An antibody Fv against a phage terminase small subunit domain

The surface covered by the binder was a patch of helices and adjoining loops, mixing charged and nonpolar side chains, on the PBSX phage terminase small subunit-like N-terminal domain-containing protein from Paenibacillaceae. The structures were computed, not measured, so every effect on binding is a prediction.

Target sequence: MPRDRSTNRSAALKLWLKSGREMKLTEIADVLGTIASLIRKWKFVDKWDEIPLKRPRGAPGTTSDLSSIGTS

Starting Fv: VH: EVQLLESGGGLVQPGGSLRLSCAASGFTLSKYTMAWVRQAPGKGLEWVSRILAGIDPTHYADSVKGRFTISRDNSKNTLYLQMNSLRAEDTAVYYCAGGGEYYYGGRRSVSVAGLGHWGQGTLVTVSS VL: DIQMTQSPSSLSASVGDRVTITCRASQSVYSYLAWYQQKPGKAPKLLIYKASNLQTGVPSRFSGSGSGTEFSLTISGLQPDDFATYYCQQSQFNGSTFGQGTKVEIK

Binder residues carry H: or L: for the heavy or light chain and are numbered sequentially along each, while target residues have no prefix. Each design was made from the best so far, the incumbent, and compared with it. The starting Fv had no reliably modelled position on the target.

The first design combined H:Gly54→Lys in CDR-H2 with L:Asn94→Ile in CDR-L3, and predicted binding was reduced. Neither it nor its parent docked convincingly, so contacts could not explain the difference.

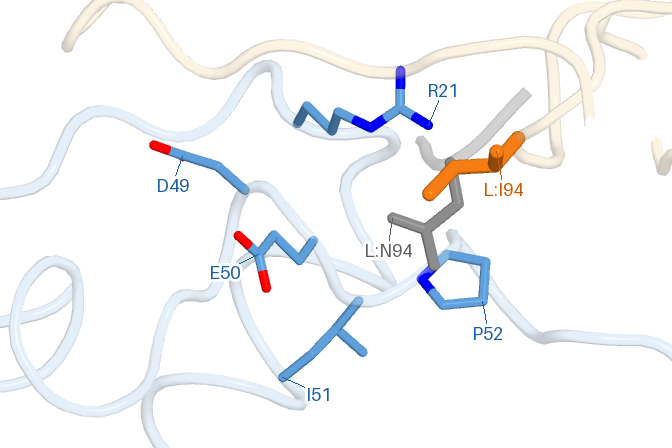
L:Asn94→Ile near target Arg21 and Asp49 to Pro52, with the old binder laid onto the new pose, the old side chain gray, the new one orange and target residues blue. Throughout, dashed lines are the polar contacts of just the one model drawn; a bond that most other predictions lack is treated as absent in the text.

With L:Phe93→Gly in CDR-L3, predicted affinity increased. A defined pose emerged, in which the backbone of L:Gly93 hydrogen-bonded to that of Gly33 in a target loop. Glycine's flexibility may have helped the two main chains meet, though the parent offered no dependable pose for comparison. This design became the incumbent.

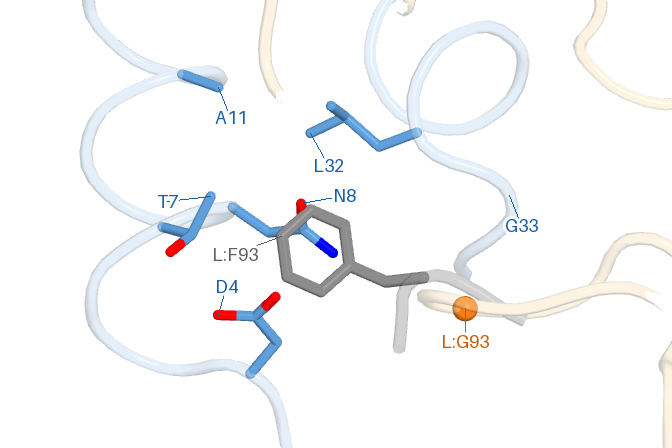
L:Phe93→Gly with target Asn8, Leu32 and Gly33.

H:Val110→Glu in CDR-H3 weakened the modelled interaction. Both side chains only grazed Asp30 and Val31, but the pose moved and H:Leu52 lost its packing on Leu32. An added negative charge near Asp30 may have been unfavorable, and the edit was dropped.

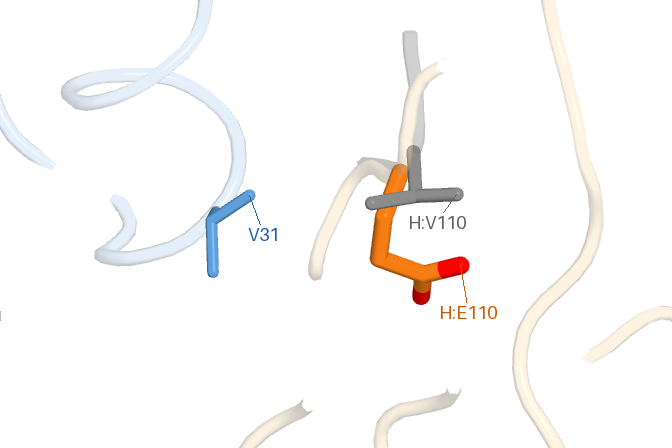
H:Val110→Glu beside target Val31.

After L:Lys50→Asp in CDR-L2, the Fv was far less likely to bind, by the model. The lysine had lain against Asp30 and formed a salt bridge with it, and the variant had no credible pose. The probable cause was the loss of that pairing, compounded by bringing like charges together.

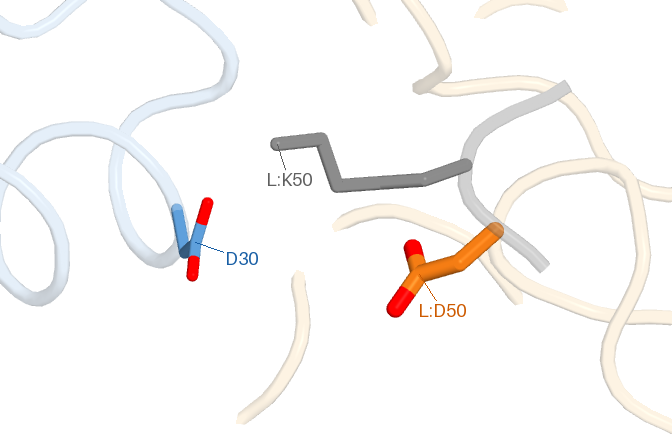
L:Lys50→Asp beside target Asp30.

H:Val112→Tyr in CDR-H3, together with L:Lys50→Asn, sharply decreased predicted affinity. Again no settled pose remained. Neutral asparagine could not replace the salt bridge, and a bulky tyrosine may have disturbed the hydrogen bond between the backbones of H:Val112 and Asp30. The two effects could not be separated.

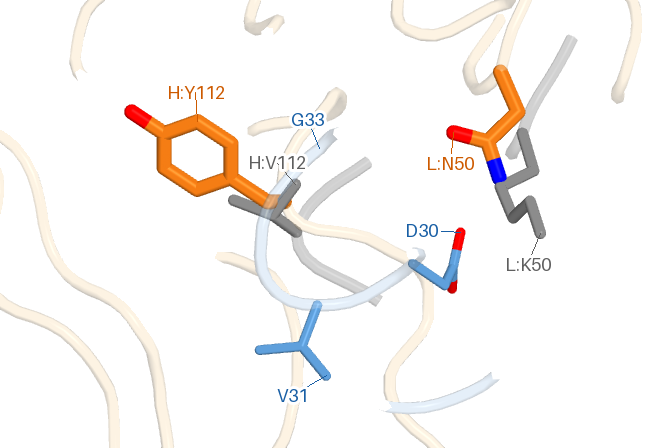
H:Val112→Tyr and L:Lys50→Asn with target Asp30, Val31 and Gly33.

H:Ser111→Asn, also in CDR-H3, greatly reduced predicted binding. The serine had made only glancing contact with Asp30, yet the variant no longer docked reliably. So faint a contact did not explain the loss, although a change here might have altered the loop that presented H:Val112.

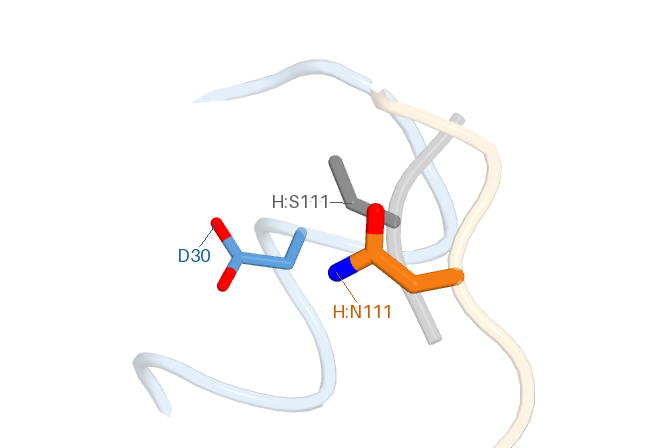
H:Ser111→Asn near target Asp30, with the variant laid onto the earlier pose.

With H:Pro57→Val in CDR-H2, the modelled interaction got stronger. Proline had rested on Thr7, whereas valine merely brushed Ala11. The binder shifted, giving up the packing of H:Leu52 on Leu32 but gaining a hydrogen bond from the H:Gly54 backbone to Lys18. Removing the proline ring may have freed the loop to reach along the target helix. The edit was carried forward.

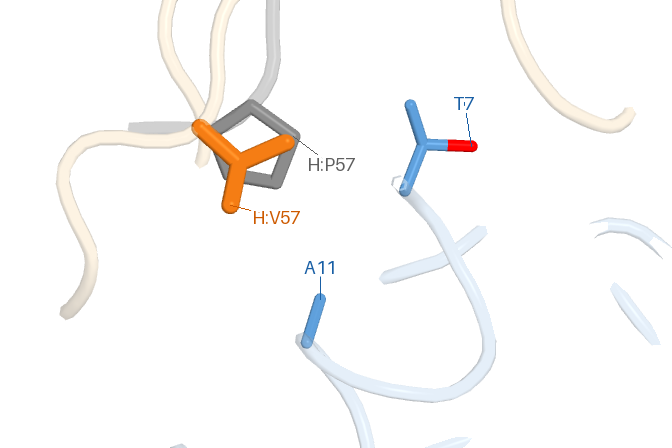
H:Pro57→Val with target Thr7 and Ala11.

L:Tyr30→Met in CDR-L1 decreased predicted affinity. Tyrosine had packed against Ile35, and methionine reached both Thr34 and Ile35, so the wider contact brought no benefit. A rigid ring may have suited this loop better than a flexible chain, and the tyrosine stayed.

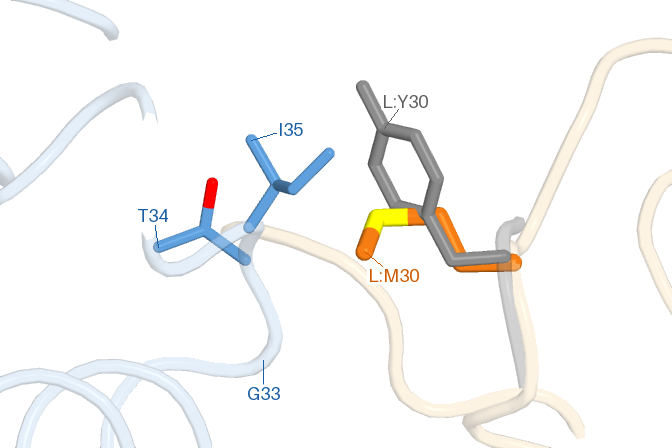
L:Tyr30→Met with target Gly33, Thr34 and Ile35.

The pair L:Gly93→Trp and L:Asn94→Thr left predicted binding essentially unchanged. Tryptophan kept the main-chain bond to Gly33, added a hydrogen bond from its backbone to Asn8, and lay against Asp4, Arg5, Asn8, Gly33 and Thr34. Threonine lost the hydrogen bond that L:Asn94 had made to Asn8 and only skimmed Asp4. Gains and losses may have cancelled, and the incumbent stood. Since a large ring could fit at L:93, size alone was unlikely to explain the earlier benefit of removing phenylalanine.

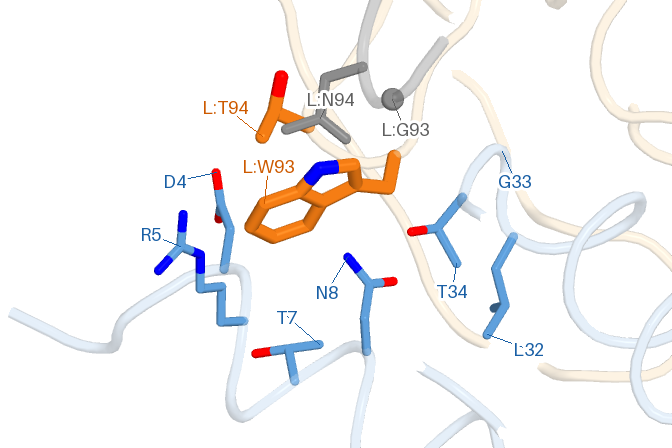
L:Gly93→Trp and L:Asn94→Thr with target Asp4, Arg5, Asn8, Gly33 and Thr34.

H:Ser111→Asp made the modelled interaction much weaker. The aspartate held no consistent target contact. H:Leu52 gained packing on Val31 and H:Val112 on Asp30, but the backbone bond between H:Val112 and Asp30 was lost. Repulsion from Asp30 may have contributed, but neutral asparagine had also fared badly, suggesting that their shared shape suited the loop poorly.

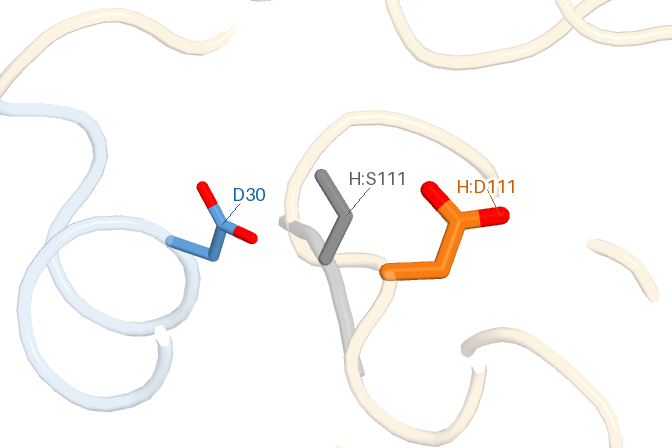
H:Ser111→Asp near target Asp30.

With L:Tyr32→Glu in CDR-L1, predicted affinity fell steeply. The tyrosine had hydrogen-bonded to Asp30 and to the backbone of Ala29 and Thr34, while packing on Asp30, Gly33 and Thr34. Glutamate kept only the packing on Gly33 and placed its negative charge close to Asp30. New contact between L:Asn94 and Asp4 apparently did little to offset this.

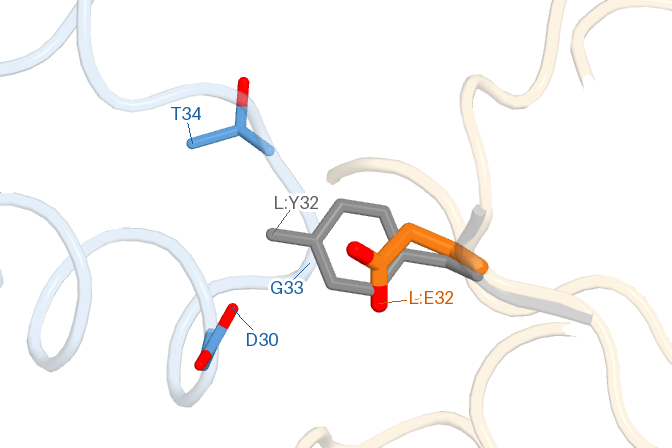
L:Tyr32→Glu with target Asp30, Gly33 and Thr34, the old binder laid onto the new pose.

H:Ile55→Val in CDR-H2, combined with H:Ser111→Thr, improved predicted binding. Isoleucine had packed on Ala11, Lys14 and Leu15, and the shorter valine retained only Leu15. Threonine, like serine, scarcely met Asp30, but unlike asparagine and aspartate it preserved a hydroxyl close to the backbone. The contacts did not account for the gain, and neither edit was tested alone. Both passed into the new incumbent.

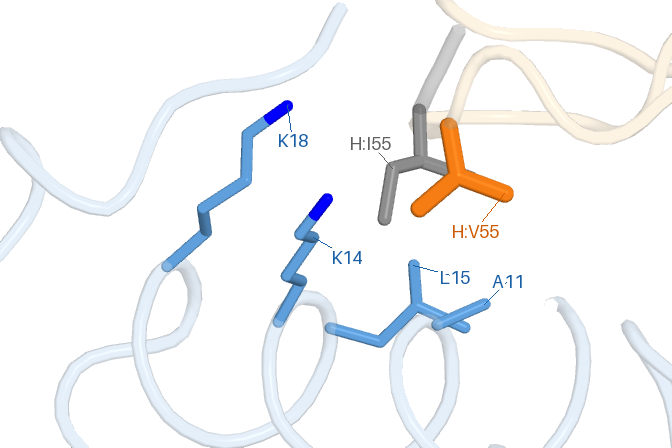
H:Ile55→Val with target Ala11, Lys14, Leu15 and Lys18.

H:Tyr102→Phe in CDR-H3 with L:Gly93→Asp made the Fv less likely to bind, by the model. The tyrosine had packed on Asp30 and hydrogen-bonded to it, whereas phenylalanine, lacking the hydroxyl, made no lasting contact. L:Asp93 kept the backbone bond to Gly33. Elsewhere H:Val55 gained Lys14, but H:Arg107 lost its packing on Lys24 and its salt bridge to Glu27, and L:Asn94 lost its bond to Asn8. The missing hydroxyl was a plausible cause, though either edit could have contributed.

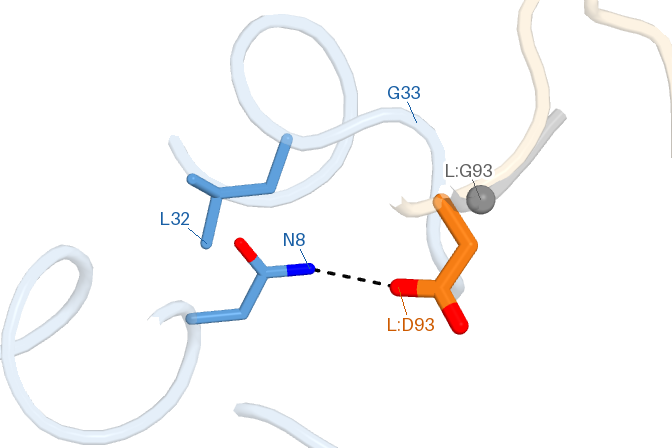
L:Gly93→Asp with target Asn8, Leu32 and Gly33.

H:Leu52→Phe in CDR-H2 and L:Ser91→Arg in CDR-L3 together brought a large decrease in predicted affinity. In the incumbent, leucine again packed on Leu32 and serine lightly touched Gly33. Phenylalanine covered both Val31 and Leu32, and arginine hydrogen-bonded to the Asp30 backbone. The pose moved, bringing H:Val55 onto Lys14 and the L:Gly93 backbone to Asn8, but breaking the H:Tyr102 bond to Asp30 and drawing H:Arg107 off Lys24. The larger side chains may have won their contacts by displacing the binder from a better fit.

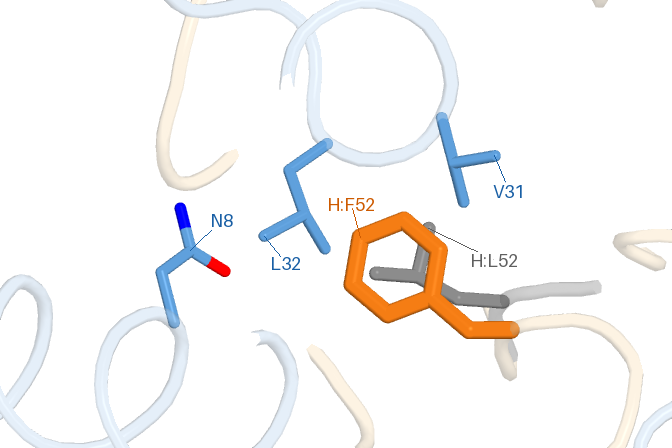
H:Leu52→Phe with target Asn8, Val31 and Leu32, the old binder laid onto the new pose.

With L:Tyr32→Trp and L:Ser91→Pro, predicted binding was greatly reduced. Tryptophan preserved the packing of tyrosine and hydrogen-bonded to the backbone of Gly33 and Thr34, but not to Ala29 or Asp30. Proline lost the light touch on Gly33. As the binder shifted, L:Tyr30 gained Thr34, while H:Val57 left Thr7, where it had come to rest in the incumbent, and H:Tyr102 lost its bond to Asp30. Aromatic bulk may have been insufficient without the hydroxyl, or proline may have distorted CDR-L3.

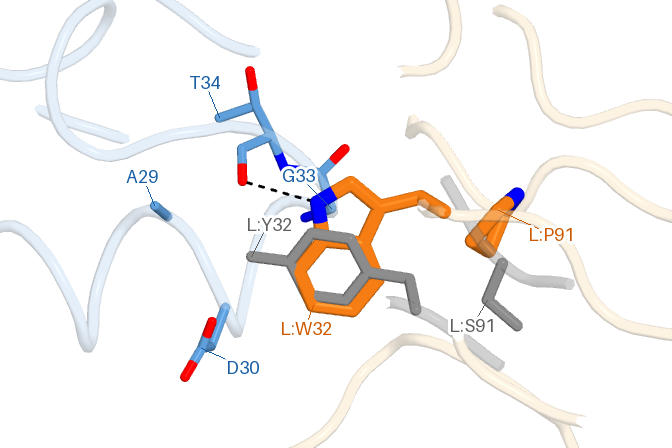
L:Tyr32→Trp and L:Ser91→Pro with target Ala29, Asp30, Gly33 and Thr34.

The best design overall thus carried L:Phe93→Gly, H:Pro57→Val, H:Ile55→Val and H:Ser111→Thr. By the model it was far more likely to bind than the starting Fv, although confidence in its interface was only moderate.

Final Fv: VH: EVQLLESGGGLVQPGGSLRLSCAASGFTLSKYTMAWVRQAPGKGLEWVSRILAGVDVTHYADSVKGRFTISRDNSKNTLYLQMNSLRAEDTAVYYCAGGGEYYYGGRRSVTVAGLGHWGQGTLVTVSS VL: DIQMTQSPSSLSASVGDRVTITCRASQSVYSYLAWYQQKPGKAPKLLIYKASNLQTGVPSRFSGSGSGTEFSLTISGLQPDDFATYYCQQSQGNGSTFGQGTKVEIK

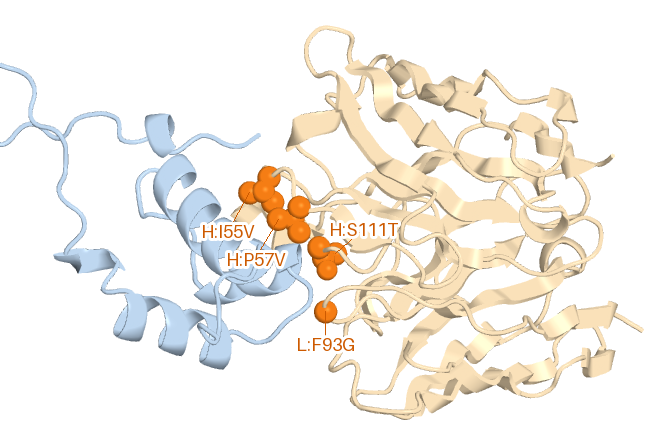
The whole final complex, with the target pale blue, the binder pale orange and side chains that differ from the start as orange spheres.

The predictions favored a binder organized around Asp30, with a positive lysine at L:50, hydroxyl-bearing rings at L:32 and H:102, and a backbone hydrogen bond from H:Val112. In the following target loop, they favored main-chain pairing with Gly33, for which glycine at L:93 sufficed, and tyrosine at L:30 against Ile35. Modest aliphatic side chains at H:52, H:55 and H:57 met Leu32, Leu15 and Thr7. Polar contacts from H:Gly54 to Lys18, H:Arg107 to Glu27 and L:Asn94 to Asn8 completed the interface, though their individual worth was not established.

The predictions disfavored acidic side chains near Asp30 and anything but serine or threonine among the residues tried at H:111. Larger side chains that added contacts also brought no predicted gain, and fared especially badly in designs that lost the hydrogen bonds to Asp30.